# Redesigning a Minibinder for MutT, One Mutant at a Time

The target is the DNA mismatch repair protein MutT from Parcubacteria group. Every structure and every binding outcome here is computed; none has been measured at the bench.

Target sequence: MQKRPLVGVGVMVLKNNQVLLSKRKGSHGAGEYSFPGGHLEFGESITQCARREVAKETGLKIKNIRFLLVENILTYSNKHYLHIGLVADWQSGVPQILEPDKSLAWG

Starting binder: LRLRIAESPSSSSLGSGSAKEVIRRFARYVGPPSEDDFEIVDEREDEDGNVLVIVELSDRFAAALEAVVSR

The predicted pose of the binder on its target:
Amino acid sequence: MQKRPLVGVGVMVLKNNQVLLSKRKGSHGAGEYSFPGGHLEFGESITQCARREVAKETGLKIKNIRFLLVENILTYSNKHYLHIGLVADWQSGVPQILEPDKSLAWG
Amino acid sequence: LRLRIAESPSSSSLGSGSAKEVIRRFARYVGPPSEDDFEIVDEREDEDGNVLVIVELSDRFAAALEAVVSR
């Protein structure tokens, strides 16, 4: 099997000095918080990925996307991520969660 | 342009990451934060057990972060 690293994009979305994180309960990485993000898709620009993943996960629109870091993440569990960390400004929207109370306070 | 490139095994930590720890790691090139730089101001769990959290950055940390990403 040919192994290649995955490319991930994570976005620190800033609004009034506030940032949004989530902690996923799932197949892996259970109990770890992370910024909105996901895998870079074939043919997609990094900023397209950032906007798509933030919108999908939070319902937010973002602007002023800026580079923060690249992290080459090697794990003992045979997973390899090249992670691109970005910072962006909130443009519009209220974060959505799947609960009876459907929004978080963003000030 | 200064390249901010990190190499793992930092991701091999034992999976005990608070939201503040994740911010500290993600923004490590901003400089060391203090406990007063981060405050959890909202937190919710969805029906699948995922948690969403909003953390407020201090004025000093937010300004330092902006300085790093704007140069």
């Amino acid at each position: 099997m040919q192994k290649r690293p995955l490319v991930g994009v994570g976005v620190m979305v800033l609004k009034n000095n506030q940032v949004l994180l989530s902690k996923r309960k799932g197949s892996h990485g259970a109990g770890e918080y992370s910024f909105p993000g996901g895998h870079l898709e074939f043919g997609e620009s990094i900023t397209q990925c950032a906007r798509r993943e933030v919108a999908k996960e939070t319902g937010l629109k973002i602007k002023n996307i800026r580079f923060l870091l690249v992290e080459n993440i090697l794990t003992y569990s045979n997973k390899h991520y090249l992670h691109i960390g970005l910072v962006a400004d909130w443009q519009s929207g209220v974060p959505q969660i799947l609960e009876p109370d459907k929004s978080l306070a963003w000030g | 342009l200064r390249l901010r490139i990190a190499e793992s095994p930092s991701s091999s930590s034992l999976g005990s990451g608070s939201a503040k720890e994740v911010i500290r790691r993600f923004a490590r090139y901003v400089g060391p934060p203090s406990e007063d730089d981060f405050e959890i101001v909202d937190e919710r769990e969805d029906e699948d057990g995922n948690v969403l959290v909003i953390v407020e950055l201090s004025d000093r940390f937010a300004a330092a972060l902006e300085a790093v990403v704007s140069r």

## 1. P9F, V55I and A62S

Relative to the parent (the best design so far, here the starting one), would P9F, V55I and A62S together be expected to raise or lower binding? Neither; predicted binding is about the same, so the parent stays. F9, in a loop, gains packing on the target's L74. I55 keeps its strand's backbone pairing with V19, and S62, on the second helix, adds a hydrogen bond to N17 where alanine only packs. These small gains don't show up in the prediction.

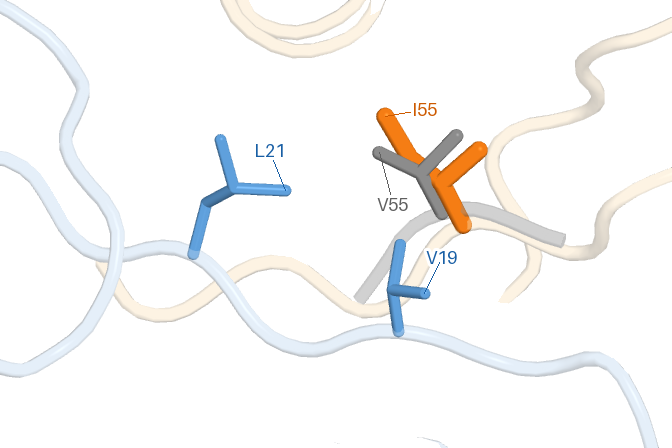
V55I in close-up, with the old side chain in gray, the new one in orange and the target's V19 and L21 in blue. Only one of the repeated predictions is pictured each time, with dashes for its possible hydrogen bonds; the description keeps to bonds found in a majority of the models.

## 2. V51Y, I54R and V68A

Does the mutant with V51Y, I54R and V68A bind the target more tightly than the parent? No; it is predicted to bind more weakly, and the parent stays. Y51 keeps its strand contacts with the target's K23 and adds Y33. V68 hardly meets the target to begin with. I54, on a strand, packs on Q18, L104 and W106; R54 bonds to Q18 but loses L104. A charged side chain probably suits that greasy patch less well, though the three changes can't be separated.

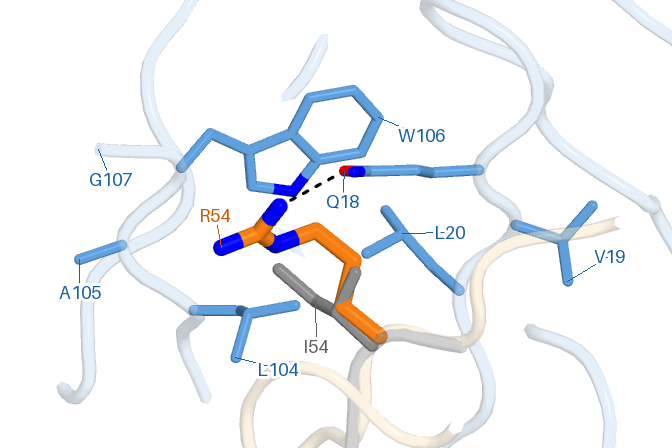
I54R beside the target's Q18, V19, L20, L104, A105, W106 and G107.

## 3. F26L and L65Q

What is the expected effect of F26L plus L65Q, relative to the parent? Binding is likely to be badly impaired, so neither change is kept. F26, on the first helix, reaches seven target residues: G10, M12, F35, L68, H83, G85 and L86. L26 keeps only M12 and F35. On the second helix, L65 packs on L14, while Q65 touches M12 instead. The likely problem is a smaller side chain and a polar one where the target offers mostly hydrophobic surface.

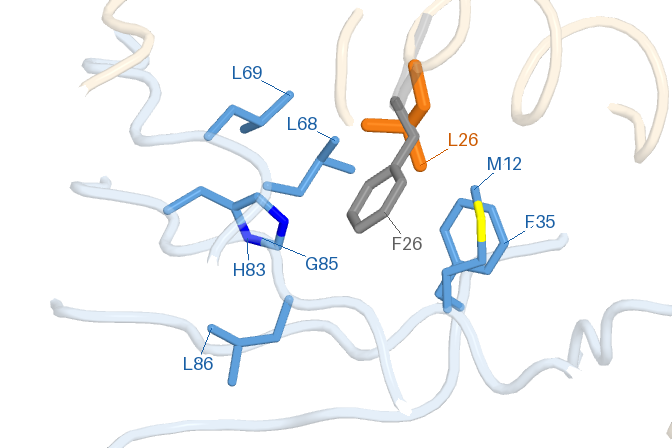
F26L beside the target's M12, F35, L68, L69, H83, G85 and L86.

## 4. A19G, D46H and I54L

Is the mutant carrying A19G, D46H and I54L a better binder than the parent? No, the prediction makes it a much poorer one, and the parent stands. G19, on the first helix, all but loses the packing A19 has on the target's L21 and Y33. H46 trades L98 for Q96 and a hydrogen bond to the backbone of E57. L54 still packs on Q18 and W106 but misses L104. Less hydrophobic contact may explain the drop, but no single change can be blamed.

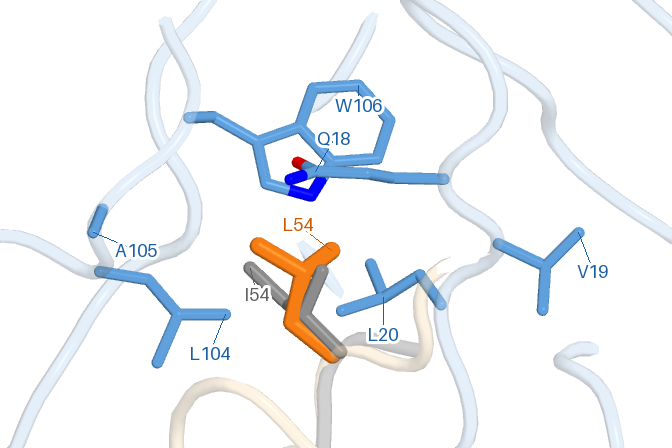
I54L beside the target's Q18, V19, L20, L104, A105 and W106.

## 5. S18L and E66Y

Do S18L and E66Y strengthen the binder's hold on the target? No, predicted binding gets much weaker, and the parent is unchanged. S18 sits in a loop, just grazing the target's Y33. L18 packs on F35, L68, L69 and G85, and the whole binder settles in a different position. E66 gives up its salt bridge with R66; Y66 packs on L14 instead. R4 loses its hydrogen bonds to the backbone of F67 and L68. The new hydrophobic contacts apparently don't repay what the shift costs.

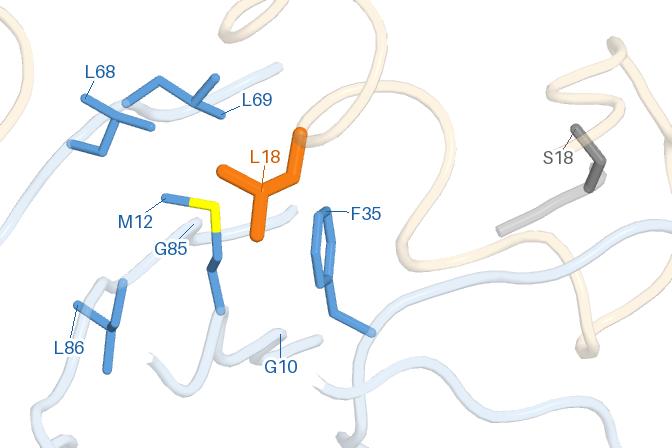
S18L with the old binder laid onto the new pose, beside the target's G10, M12, F35, L68, L69, G85 and L86.

## 6. P9N, S12G and A19P

In the model, do P9N, S12G and A19P tighten or loosen the complex? They tighten it, and all three carry forward into a new parent. N9 and G12, both in loops, make only glancing contact with the target. P19, at the first helix, packs on L21 and Y33 just as alanine does. The visible gain is at S13, which now hydrogen-bonds to E71 and H83. That may be what helps, but the trio arrives together and can't be ranked.

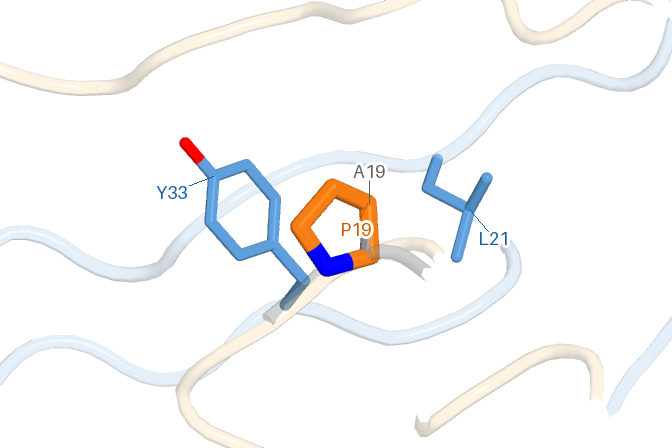
A19P beside the target's L21 and Y33.

## 7. S10G and L57M

Starting from the new parent, would S10G and L57M be expected to raise or lower binding? Lower it, most likely, so the parent holds. G10, in a loop, gains a backbone pairing with the target's T75. M57 keeps its strand's pairing with N17 but no longer packs on V19. Elsewhere, S16 loses its backbone pairing with Y33. The lost contacts may outweigh the gained one, with the blame shared between the two changes.

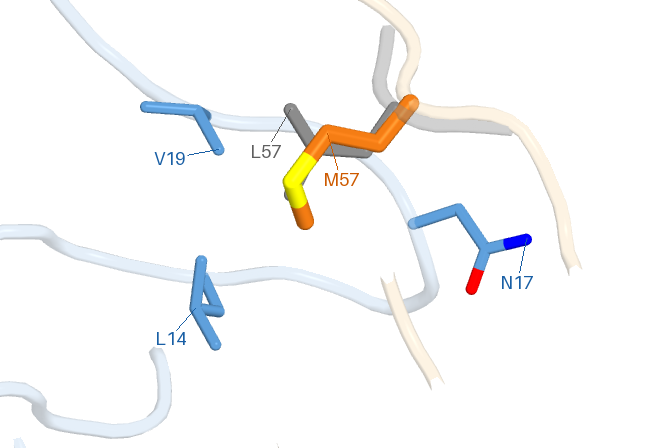
L57M beside the target's L14, N17 and V19.

## 8. D46G and E56Y

Does the D46G and E56Y mutant bind the target more tightly than the parent? No; binding is predicted to be weaker, and the parent remains. Both positions are on strands. D46 packs on the target's L98, whereas G46, with no side chain, only skims Q96. Y56 moves from Q18 to N17. L65 also loses L68, and P19 loses L21. The mutant probably suffers from this thinner hydrophobic contact, whichever change sets it off.

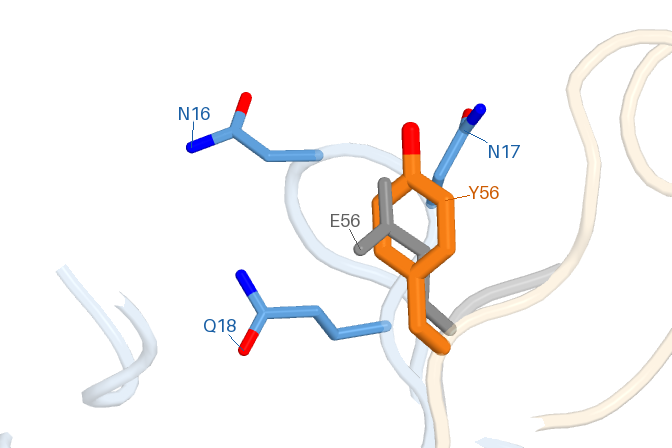
E56Y beside the target's N16, N17 and Q18.

## 9. S10T and E66Q

What should we expect of S10T and E66Q against the parent? Comparable binding, according to the prediction, so nothing is carried forward. T10 skirts the target's I73 and T75 just as serine does. E66 forms a salt bridge with R66, and Q66 replaces it with a hydrogen bond. An uncharged but polar partner seems to be enough for that arginine, at least in this pairing.

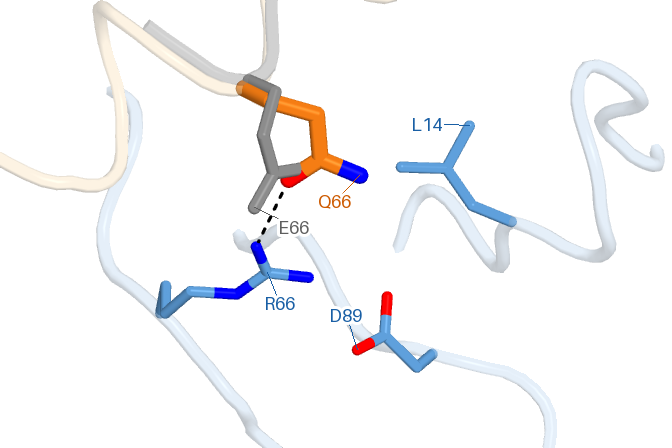
E66Q beside the target's L14, R66 and D89.

## 10. I5V, S18R and V55A

Is the I5V, S18R and V55A mutant a better binder than the parent? No, it is predicted to be a far poorer one, and the parent stays. V5 packs on the target's V70 as isoleucine does, and A55 keeps the backbone pairing with V19. R18 now packs on A30, in a loop region where serine barely met Y33. Nearby, S16 loses its pairing with Y33 and V22 loses its packing there. The bulky, charged R18 may disturb this stretch, but V55A can't be cleared.

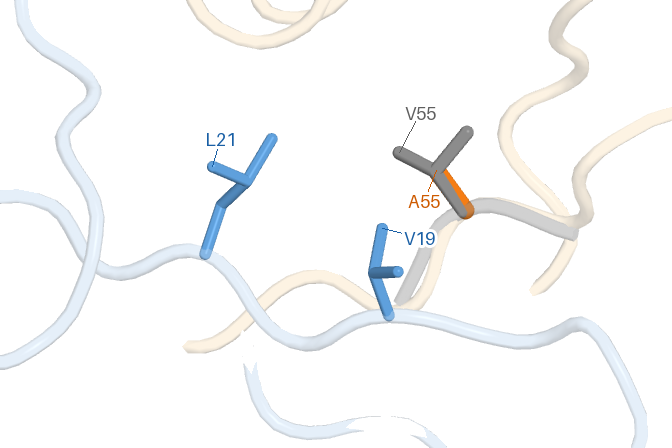
V55A beside the target's V19 and L21.

## 11. D46A and L57A

Do D46A and L57A strengthen the binder's grip? No, predicted binding gets weaker, and neither change is kept. A46 loses the packing on the target's L98. A57 still bonds to N17 through its backbone, but its side chain no longer packs on N17 or V19. S16 and V22 also lose contacts with Y33. Two small side chains replacing larger ones probably leave less surface buried.

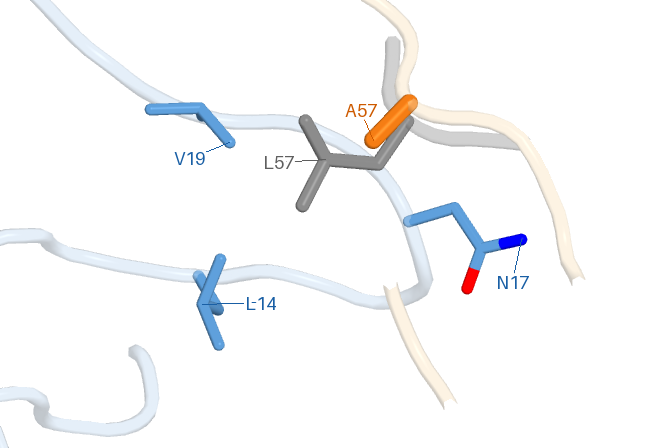
L57A beside the target's L14, N17 and V19.

## 12. P19R, F26S and E66I

In the model, do P19R, F26S and E66I tighten or loosen the complex? They loosen it severely, and the parent is untouched. The mutant has no reliably predicted placement on the target, so its new contacts can't be read. What is at stake is clear from the parent: P19 packs on L21 and Y33, F26 fills a broad hydrophobic patch, and E66 pairs with R66. Small, polar S26 is a likely contributor, though not an isolated one.

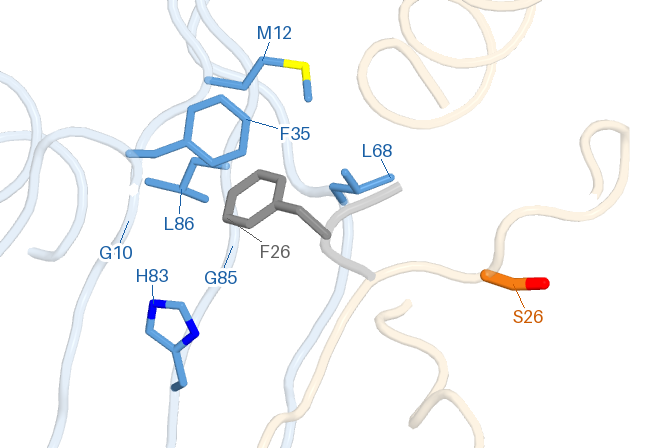
F26S laid onto the earlier design's pose, beside the target's G10, M12, F35, L68, H83, G85 and L86.

## 13. I5L, L14F and L57I

Would I5L, L14F and L57I be expected to raise or lower binding relative to the parent? Lower it, most likely, so the parent stays. Yet all three positions keep their listed contacts: L5 with the target's V70, F14 with I73, Y81 and H83, and I57 with N17 and V19. The losses lie elsewhere, at P19, A62 and L65. The contacts don't say why swaps between such similar residues would cause them.

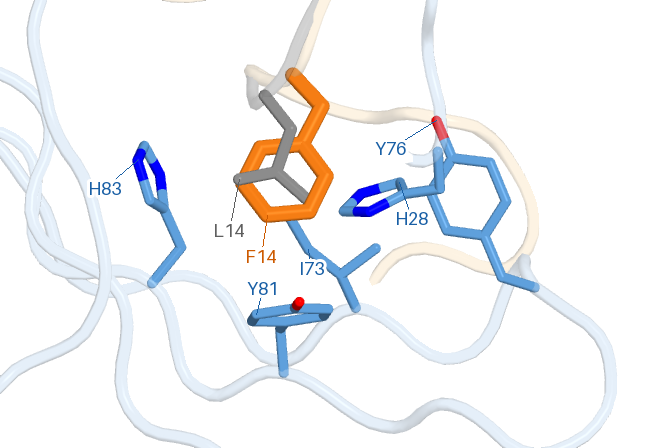
L14F beside the target's H28, I73, Y76, Y81 and H83.

## 14. E7Y, G12V and D42E

Does the E7Y, G12V and D42E mutant bind more tightly than the parent? No; binding is predicted to be much weaker, and the parent stands. Y7, on the first strand, packs on the target's N72 but loses glutamate's hydrogen bond to it. V12 brushes I73 and T75. E42 keeps both of aspartate's contacts, with L104 and the backbone of A105. The larger loss is at R4, which lets go of the backbone of F67 and L68. Bulkier side chains at 7 and 12 might disturb that edge.

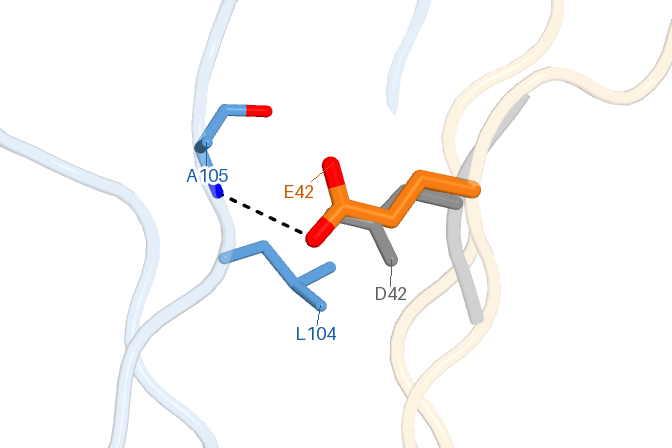
D42E beside the target's L104 and A105.

## 15. V41N and V69E

What is the likely outcome of V41N and V69E relative to the parent? Strongly impaired binding, by prediction, so both are dropped. N41 grazes the target's Q18 exactly as valine does. V69, on the second helix, packs on R66, L68 and V87, while E69 only brushes R66. A negative charge is probably a poor replacement for valine beside L68 and V87.

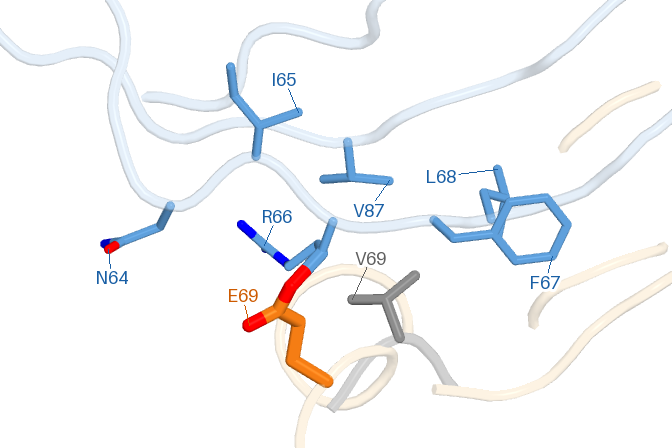
V69E beside the target's N64, I65, R66, F67, L68 and V87.

## 16. G17D and Y29P

Is the G17D and Y29P mutant a better binder than the parent? Yes, it is the better one by prediction, and both changes carry forward into a new parent. D17, in a loop, skims the target's G31, E32 and Y33 as glycine does. P29, on the first helix, packs on L68 as well as the L69 that tyrosine touched. E7, F26 and N50 also pick up packing. The added hydrophobic contact may help, but the two changes aren't tested apart.

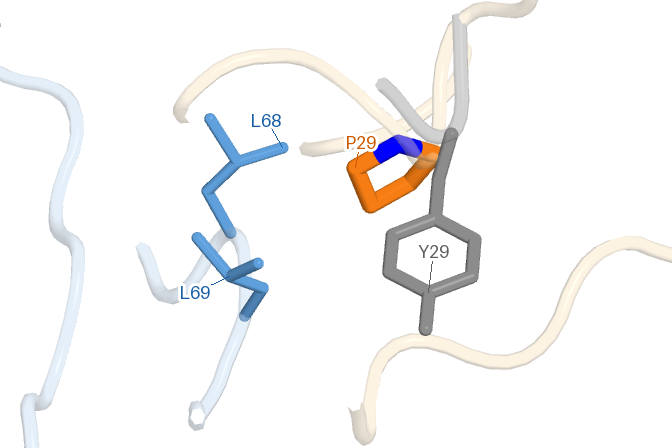
Y29P beside the target's L68 and L69.

## 17. A6P and P19K

Do A6P and P19K strengthen the hold on the target? No, predicted binding gets weaker, and the parent stays. A6 pairs through its backbone with the target's V70 and N72; P6 loses both pairings and packs on I73 and Y76 instead. K19 still packs on Y33. The binder shifts, and R4 loses F67 and L68. Proline is generally a poor strand residue, which probably matters here.

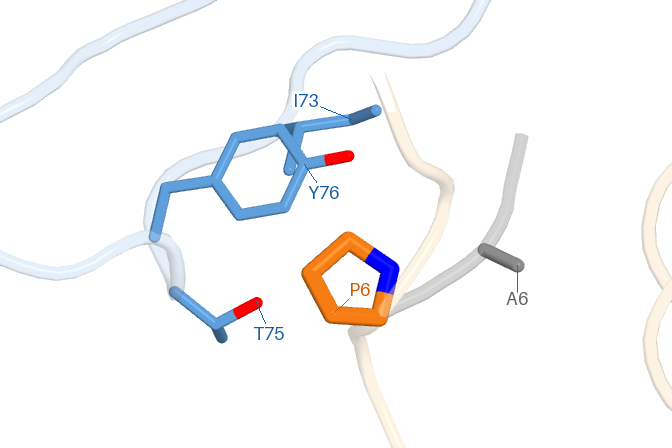
A6P with the old binder laid onto the new pose, beside the target's I73, T75 and Y76.

## 18. I5V, R25E and F26L

In the model, do I5V, R25E and F26L tighten or loosen the complex? Neither; predicted binding is about the same, and the parent is kept. V5 holds on to the target's V70. E25 places a negative charge near E71, which is also negative. L26 keeps M12, F35, L68 and G85 but loses G10, V11, H83 and L86. The contacts alone would suggest a loss, and they don't explain why none is predicted.

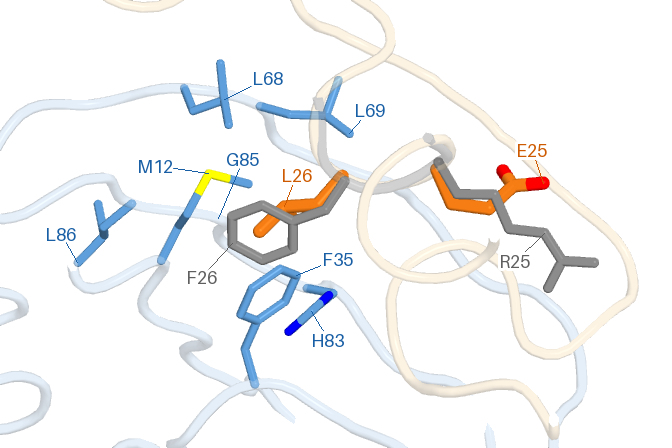
F26L and R25E beside the target's M12, F35, L68, L69, H83, G85 and L86.

## 19. N50M and V53A

Would N50M and V53A be expected to raise or lower binding relative to the parent? Lower it, most likely, so the parent stays. N50, on a strand, packs on the target's R24 and bonds to the backbone of K25; M50 merely skims that area. A53 keeps its backbone pairing with L21 but no longer packs on it. Losing a polar contact and some hydrophobic bulk together plausibly accounts for the drop.

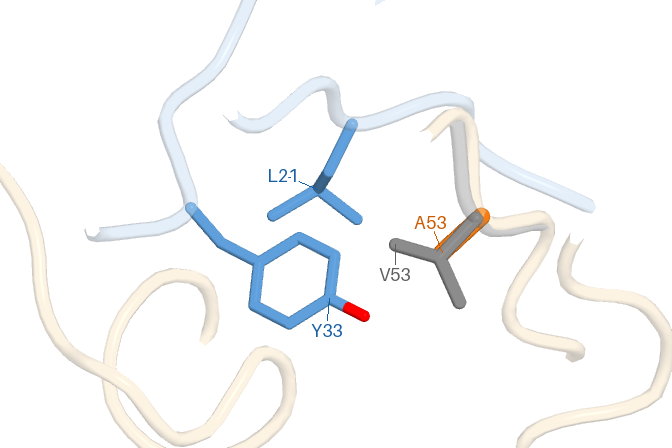
V53A beside the target's L21 and Y33.

## The final design

The best design is the parent from mutant 16, carrying P9N, S12G, G17D, A19P and Y29P. It is predicted to bind far better than the starting binder.

Final binder: LRLRIAESNSSGSLGSDSPKEVIRRFARPVGPPSEDDFEIVDEREDEDGNVLVIVELSDRFAAALEAVVSR

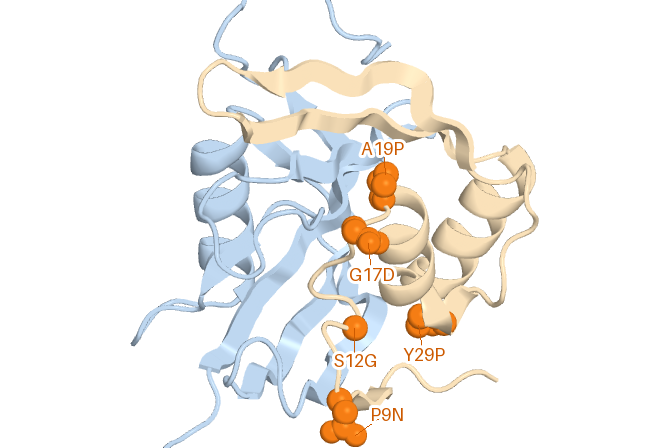
The whole final complex, with the target in pale blue, the binder in pale orange and the side chains that differ from the start as orange spheres.

## What this target wants from a binder

The predictions favor a hydrophobic core on the binder's helices. F26 covers the broadest patch, around the target's M12, F35, L68 and G85. Leucine there accompanies a large loss in one mutant and no change in another, so phenylalanine looks preferable rather than essential. L65 and V69 extend this surface and are best kept hydrophobic. Position 19 accepts proline within a winning trio, while glycine, arginine and lysine appear only in losing sets.

On the strands, backbone pairing does much of the work, with side chains filling in. I54, L57 and V53 are best left as they are: every change tried at them comes with weaker predicted binding, though always in company. V55 tolerates isoleucine, while alanine appears only in a losing trio. A6 should stay free to pair, which argues against proline. R4 deserves protection too, since several weaker mutants lose its contacts with F67 and L68.

Polar side chains belong at the edges. Position 66 wants a partner for the target's R66, and glutamate or glutamine will do. N50 is worth keeping for K25. In the loops, avoid leucine or arginine at position 18, where both accompany large losses. Above all, avoid placing charge or small polar groups against the hydrophobic patch, and treat lessons from combined changes as leads to test singly.